# Shaping a minibinder for a bacterial acetyltransferase

The starting design is a 63-residue minibinder that rests two helices and a tail loop against a bacterial acetyltransferase. All structures and changes in binding here come from computation, not measurement.

Target sequence: MTEKEKMLRGDLYVSLGDELFNDRQHANEIMFEYNSLHPKEIEKRMDLLRRLFGHAPKEFFIEQPFRCAYGYNIYWGENSFANYNCTILDCGKVTIGKNVMIGPNVNIFTANHALSPKERMENLEYADPVEICDGVWIGGGSTINPGVRIGENSVVGSGSVVTKSIPDNVLAVGNPCRVIRKLDNE

Starting binder: SRNLTPKLRALVDRFAEVREQYGEALGSGAPQEEIDRLARQLWDLREQIWEEGGQDEDFAVRN

The two are predicted to dock like this:
């Protein structure tokens, strides 16, 4: 198995080989152009993102700047939005649902390094997927950790660190992020 | 080396098992329905492990 095949399976892999390096360089080239485009060139900006992402819908919008590891592991739903300085480390699959609002300076991480220093010296990584379900609002400055699912229509308060999955229809805040109350979303 | 309760150990073992099945499903191009089902099982098991006092190391991929 190639290291890319291992990465996509969620197996232990090494990211330093040529194939994965070239994939990251390709994504970086697209993002460099994207982040350098004049803000008014809306169609050209979105067309670049459609080349970058594993799936991009007809209607979505991402403010500049945007950064990601690969791009091809990110799947966006219709009418979703990300504000300034969104960073997505998509070594594993990141699924973003319909009508999702992502505040500025939000980080979404799928990448894990081993807790053991020996394993880290071997450059071993693995990725866990992240799912941001339909209608979620993520407050600015929040971090979403690997393997988290944020349930439908839930709200993550600004500055949160989401270490565990969040159920549907709740308000959750803090570091570590905790459910504060249910939301009446009828 | 941490001693797990029998309940927590069973959950951690099940998580590792389902994670293997998930990786195999992705690598073999299994139907999206199967991939989604396995992903949901992983999220449910993570929650149960946390509820039973699990720690980050309990989710780690091991050689």
């Amino acid at each position: 198995m190639t290291e890319k095949e291992k990465m996509l399976r969620g197996d232990l892999y090494v990211s330093l080989g040529d194939e994965l390096f070239n994939d990251r360089q390709h994504a970086n080239e697209i993002m460099f152009e994207y982040n350098s485009l004049h803000p008014k060139e809306i169609e050209k900006r979105m067309d670049l993102l459609r080349r970058l992402f594993g799936h991009a819908p007809k209607e979505f919008f991402i403010e500049q700047p945007f950064r990601c590891a690969y791009g091809y592991n990110i799947y966006w739903g219709e009418n979703s939005f990300a504000n300034y300085n969104c960073t997505i480390l998509d070594c594993g699959k990141v699924t973003i649902g319909k009508n999702v609002m992502i505040g500025p300076n939000v980080n979404i991480f799928t990448a894990n390094h081993a807790l053991s220093p020996k394993e880290r010296m071997e450059n071993l990584e693995y990725a866990d997927p992240v799912e941001i379900c339909d209608g979620v609002w993520i407050g600015g400055g929040s971090t979403i950790n690997p393997g988290v699912r944020i349930g439908e229509n839930s709200v993550v308060g600004s500055g949160s660190v989401v270490t565990k999955s969040i159920p549907d229809n709740v308000l959750a805040v803090g570091n570590p992020c905790r459910v504060i109350r249910k939301l009446d979303n009828e | 080396s941490r001693n797990l309760t029998p309940k927590l150990r069973a959950l951690v073992d099940r998580f590792a098992e389902v994670r293997e099945q998930y990786g195999e499903a992705l690598g073999s191009g299994a139907p999206q329905e199967e991939i989604d089902r396995l992903a949901r099982q992983l999220w449910d098991l993570r929650e149960q492990i946390w509820e039973e006092g699990g720690q980050d190391e309990d989710f780690a991929v091991r050689n």

On the binder's first helix, R19 forms a salt bridge with target D128 and hydrogen bonds to the backbone of target G10 and A127. Binder G23 and L26 meet target R9. The second helix sets W43, R46 and W50 against the target, while V61 in the tail lies on target L12 and Y126.

Each trial makes one or two replacements in the best design so far and is compared with it.

Trial 1. R46H replaces a second-helix arginine that forms a salt bridge with target D128 and rests against target G147. It is predicted to be highly unfavorable for binding and is dropped. The variant has no reliable placement on the target. Histidine is shorter and mostly uncharged, so it probably cannot maintain the bridge.

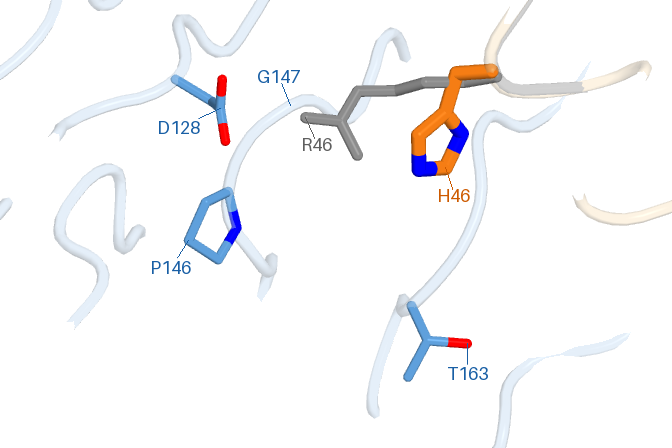
R46H laid onto the earlier design's pose, with the old side chain gray, the new one orange, and target D128, P146, G147 and T163 blue. These views use one predicted model apiece and draw its polar contacts as dashes; the text follows the consensus of the predictions, so the two can differ.

Trial 2. V61S changes the tail valine that sits against target L12 and Y126. With serine in place, predicted binding falls steeply, so valine stays. No clear bound arrangement emerges. A small, polar side chain is probably a poor partner for these leucine and tyrosine surfaces.

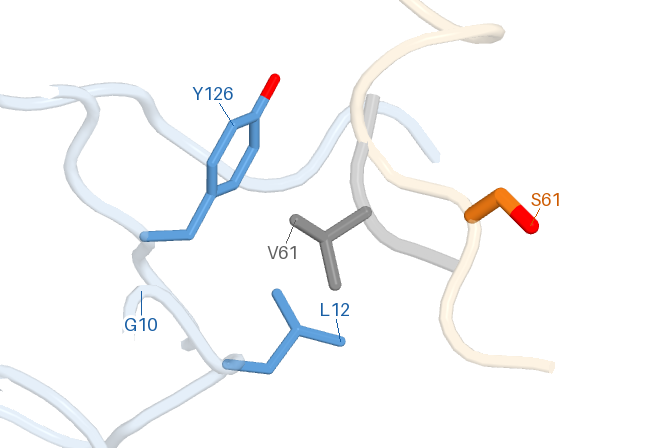
V61S beside target G10, L12 and Y126.

Trial 3. E57D and A60E alter tail residues that graze target L115 and Y126, respectively. Where both are made, predicted affinity is preserved, and neither is kept. Binder D57 still grazes L115, while E60 lies against both target residues and hydrogen bonds to the L115 backbone. It also approaches target E119, whose like charge may cancel the benefit.

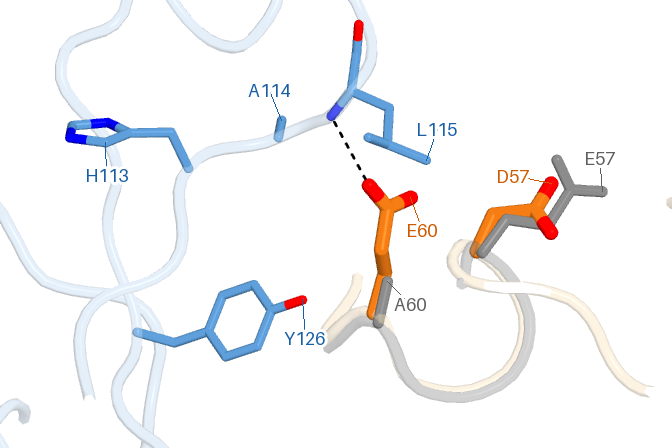
E57D and A60E with target H113, A114, L115 and Y126.

Trial 4. The W50Y variant replaces the second-helix tryptophan that leans on target K164. It is predicted to be neither stronger nor weaker as a binder, and W50 stays. Tyrosine keeps the lysine contact, although binder R46 loses its packing against target G147. Either aromatic ring seems able to cover the lysine's hydrocarbon stem.

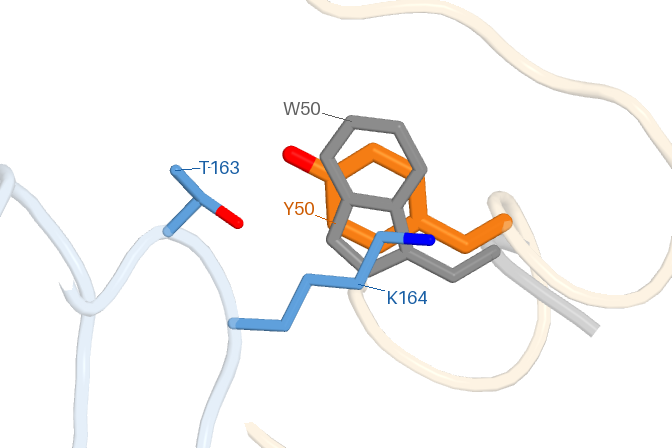
W50Y next to target T163 and K164.

Trial 5. E24F puts phenylalanine in place of a first-helix glutamate that lightly touches target R9. Predicted binding is diminished, and the replacement is set aside. The variant's position is uncertain, but losing a negative charge near the target's arginine is a plausible cost.

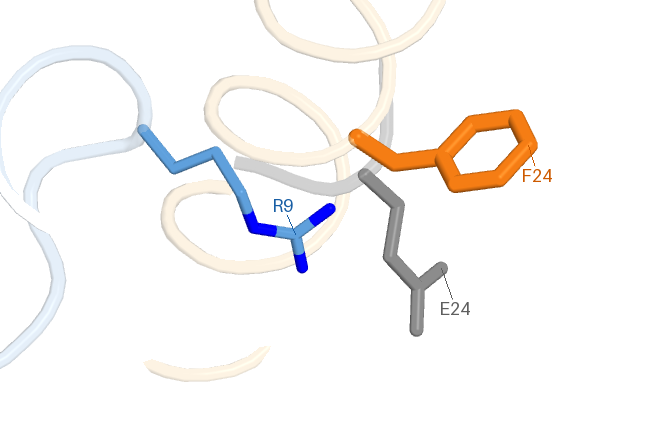
E24F near target R9.

Trial 6. Consider W50D, which exchanges the tryptophan against target K164 for aspartate. Relative to the best design so far, predicted affinity is lowered, so W50 remains. There is no dependable model of the new contacts. An acid beside lysine looks attractive, yet the tolerance for tyrosine suggests that a broad ring matters more here than opposite charge.

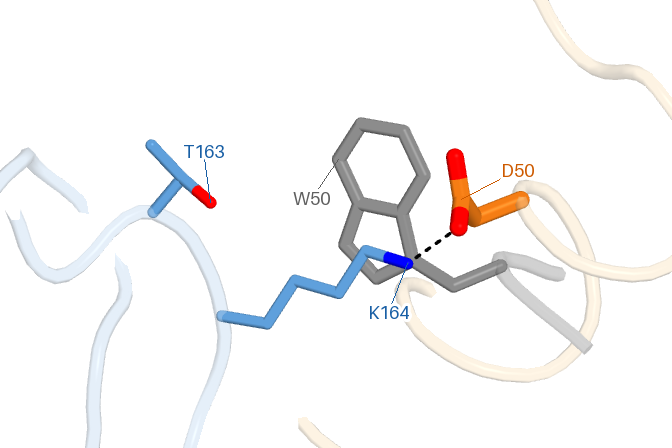
W50D next to target T163 and K164.

Trial 7. A60F and N63Y add rings to the tail, where binder A60 brushes target Y126 and binder N63 brushes target L12 and L124. The pair is predicted to be very unfavorable for binding and is discarded. The binder finds no convincing fit. Crowding is possible, but neither replacement can be blamed individually.

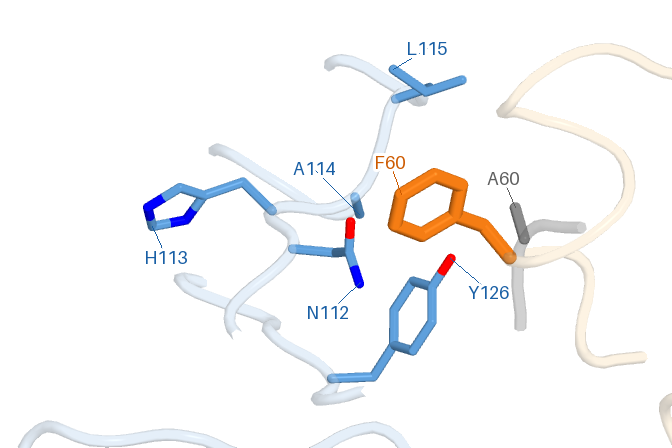
A60F among target N112, H113, A114, L115 and Y126.

Trial 8. W43F changes a second-helix tryptophan that lies against target E131 and R149 and hydrogen bonds to the backbone of target G147. With phenylalanine in place, predicted binding rises sharply, and W43F is carried forward. The hydrogen bond is gone, but the ring now nestles against target P129, V130, E131, G147, V148 and R149. The smaller ring probably fits this surface well enough to outweigh the lost bond.

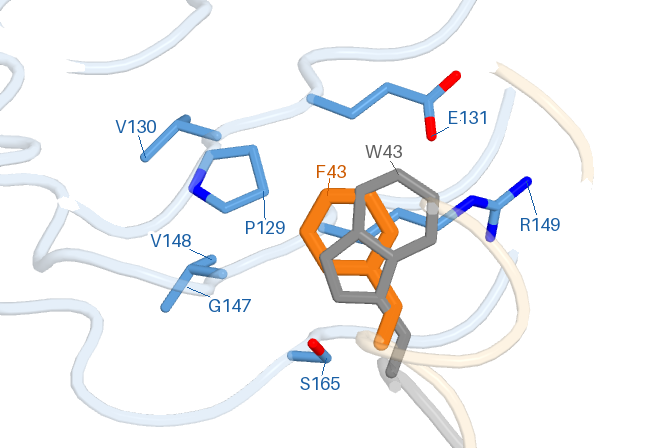
W43F among target P129, V130, E131, G147, V148 and R149.

Trial 9. W50Y is tried again, now alongside binder F43, replacing the tryptophan against target K164. Where it is made, computed affinity is preserved, and W50 is retained. Tyrosine again rests on the lysine, supporting the idea that either ring can do this job.

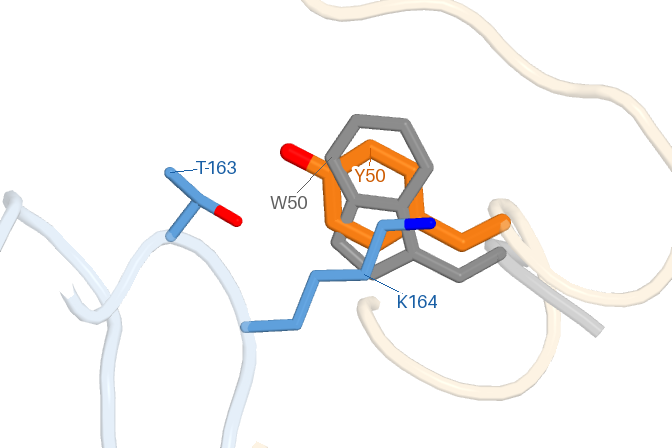
W50Y with target T163 and K164.

Trial 10. The variant with A60L and R62F changes tail residues that skim target Y126 and L12, respectively. It is predicted to be a much weaker binder and is dropped. Binder L60 now presses against target L115 and Y126, and binder F62 against target D11, L12 and Y126. However, binder R19 loses its hydrogen bond to target G10, and binder E20 parts from both its salt-bridge partner, target R9, and the like-charged target D11. The bulkier tail may gain its contacts by unseating the first helix.

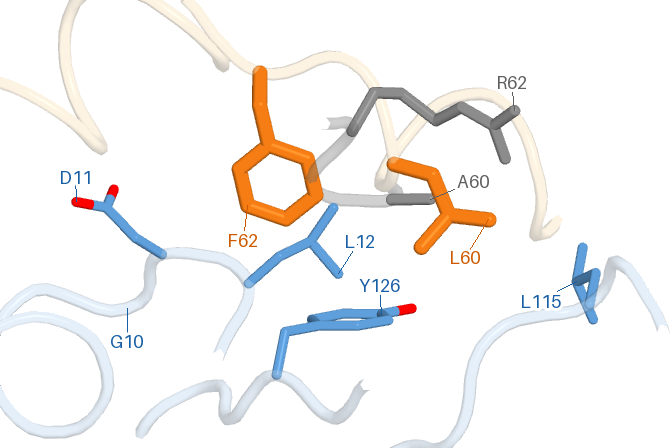
A60L and R62F with target D11, L12, L115 and Y126, the old binder laid onto the new pose.

Trial 11. E57P replaces the tail glutamate at the edge of target L115. Modelled binding is greatly diminished, so E57 stays. No trustworthy bound structure results, and the slight original contact does not explain the loss. Since aspartate is tolerated here in trial 3, proline's restriction of the backbone is a likely cause.

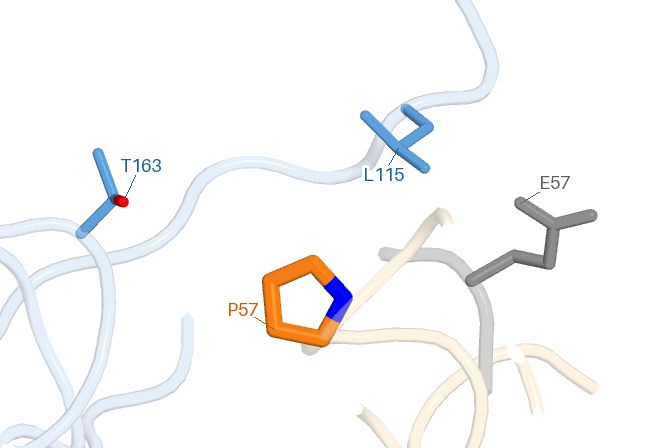
E57P laid onto the earlier design's pose, with target L115 and T163.

Trial 12. Consider G23E, at the first-helix glycine whose backbone hydrogen bonds to target R9. Predicted affinity is lowered drastically, and glycine is kept. How this variant would dock is unclear. Glutamate could in principle pair with arginine, but the helix may pass too close to the target to accommodate it.

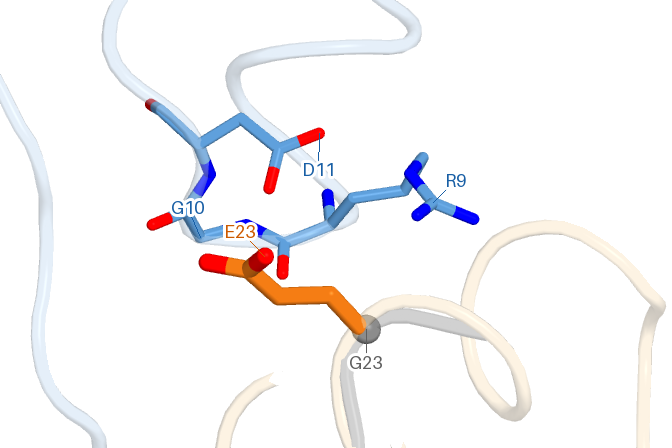
G23E laid onto the earlier design's pose, with target R9, G10 and D11.

Trial 13. R40K and A60V come together. Binder R40, on the second helix, lies against target R149 despite their like charges, and binder A60 grazes target Y126. The combination is predicted to be strongly unfavorable for binding and is not kept. Its placement is unresolved. Lysine may lose the flat stacking that arginines allow, or branched valine may disturb the tail, but the effects cannot be separated.

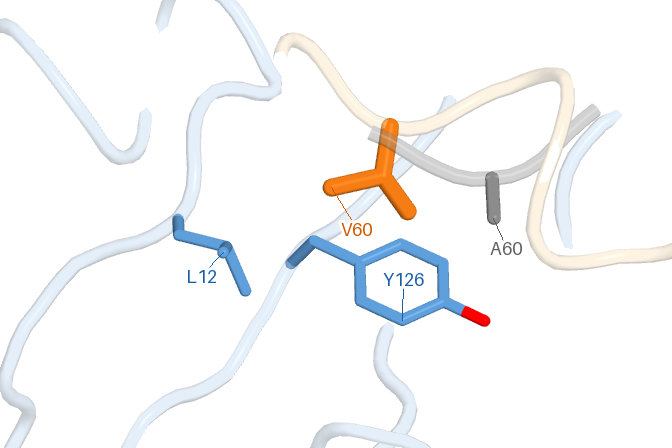
A60V near target L12 and Y126.

Trial 14. E47D shortens a second-helix glutamate that only just reaches target S165. With aspartate in place, predicted binding stays level, and E47 remains. The new residue has the same charge and the same faint contact, which suggests that length matters little at this peripheral site.

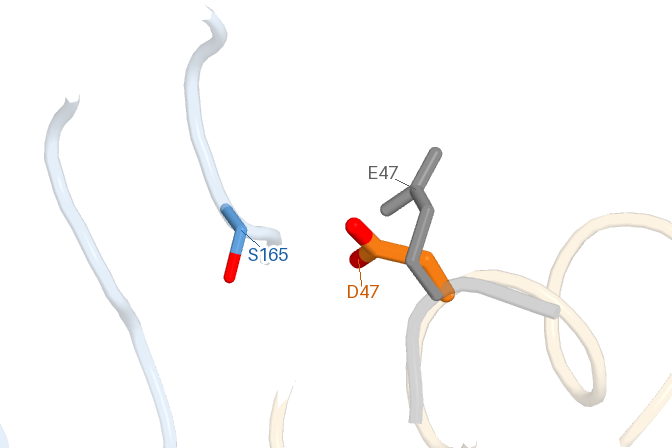
E47D beside target S165.

Trial 15. V61P replaces the tail valine resting on target L12 and Y126. Where it is made, predicted affinity climbs, and V61P joins W43F in the best design so far. Proline keeps those contacts and adds target D11. Unlike serine, it offers a nonpolar surface, and its ring may also hold the loop in a suitable shape.

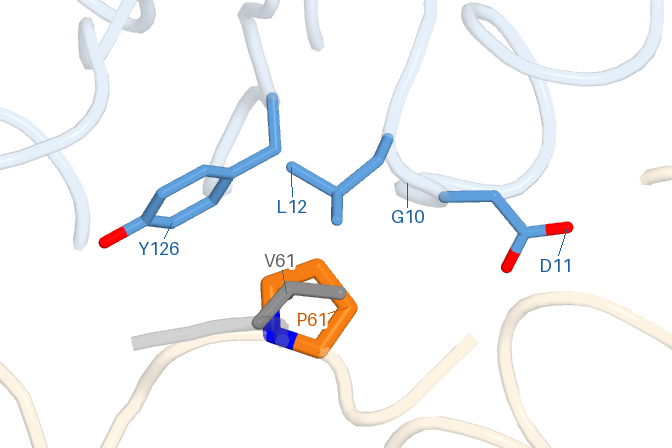
V61P with target G10, D11, L12 and Y126.

Trial 16. This variant carries E20L and D56R. Binder E20 forms a salt bridge with target R9 but lies near the like-charged target D11, while binder D56 skims target L115 and Y126. The variant is predicted to be neither stronger nor weaker, and is not adopted. Binder L20 makes no lasting target contact, whereas R56 hydrogen bonds to the backbone of target H113 and rests on target L115. Binder R46 also gains a hydrogen bond to the target G147 backbone. These gains may offset the lost bridge.

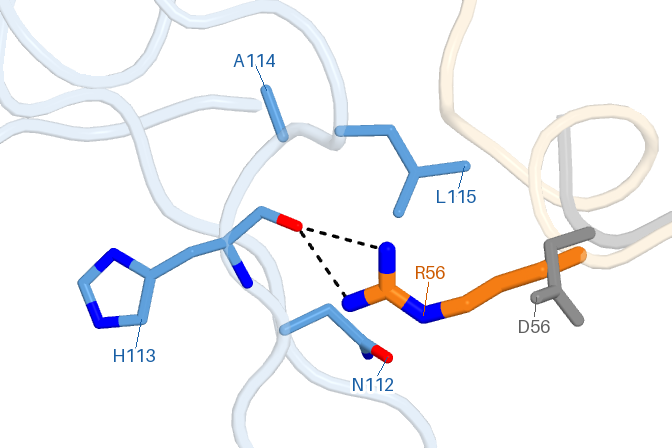
D56R beside target N112, H113, A114 and L115.

Trial 17. R19L and L26A alter the first helix. Binder R19 pairs with target D128 and hydrogen bonds to the target G10 backbone, while binder L26 now only brushes target L8 and R9. Predicted binding is severely diminished, and both replacements are dropped. The complex cannot be modelled with confidence. Leucine cannot make the arginine's polar interactions, which seems the likelier cause, though L26A may contribute.

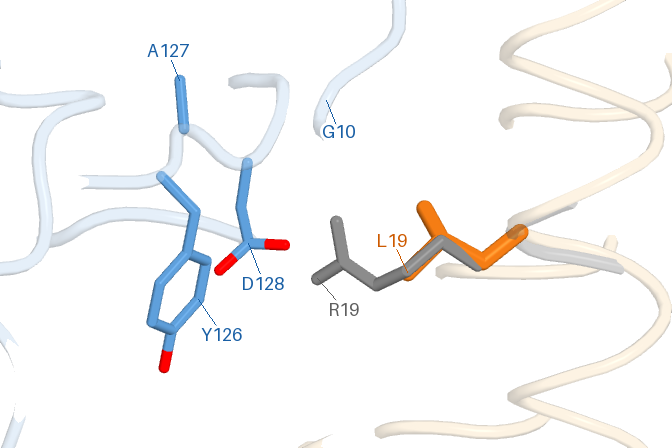
R19L laid onto the earlier design's pose, with target G10, Y126, A127 and D128.

Trial 18. Consider F15Y with Q32E. Binder F15, on the first helix, has no consistent target contact, and Q32, on the second, lightly touches target K93. Predicted affinity is raised, and both are kept. Binder Y15 just reaches target D128, E32 still grazes the lysine, and binder R19 and R46 gain hydrogen bonds to the backbone of target A127 and G147, respectively. Better-seated arginines or attraction to the lysine could explain the gain, but neither replacement is tested alone.

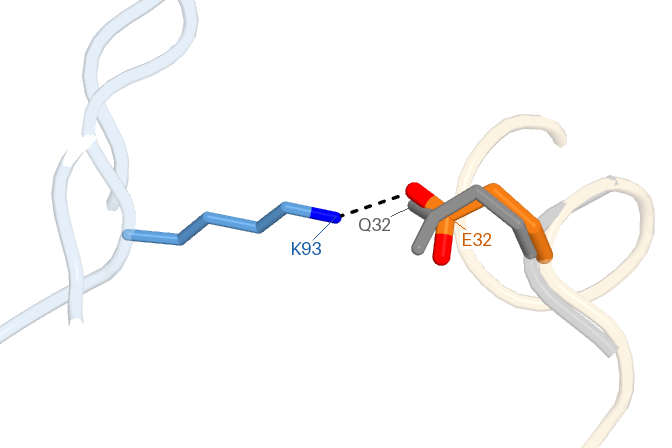
Q32E near target K93.

The best design overall carries F15Y, Q32E, W43F and V61P. It is predicted to bind far better than the start, and its interface is modelled with confidence.

Final binder: SRNLTPKLRALVDRYAEVREQYGEALGSGAPEEEIDRLARQLFDLREQIWEEGGQDEDFAPRN

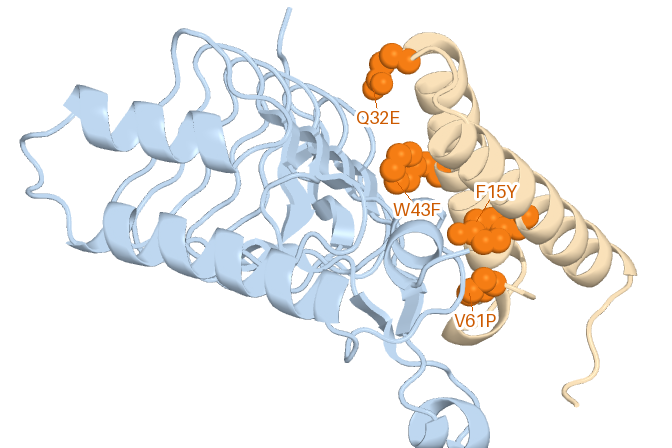
The whole final complex, with the target pale blue, the binder pale orange and the side chains that differ from the start as orange spheres.

So what does this target want from a binder? The predictions favor arginines at binder positions 19 and 46, both pairing with target D128 and hydrogen bonding to the target's backbone. They prefer phenylalanine to tryptophan at position 43, against target P129 to E131 and G147 to R149. At position 50, either tryptophan or tyrosine suits target K164.

Near target R9, the favored binder has glycine at 23 and glutamate at 24, which forms a salt bridge with that arginine in the final model. In the tail, position 61 calls for a compact nonpolar residue against target L12 and Y126, with proline the best of those tried. Binder Y15 and E32 are favored as a pair.

The predictions argue against histidine at binder position 46, glutamate at 23, phenylalanine at 24, aspartate at 50, proline at 57 and serine at 61. Larger hydrophobic residues at 60 also deserve caution: every variant carrying one fares far worse, although each includes a second replacement. Extra tail contacts seem worth having only if the helices keep their hold on the target.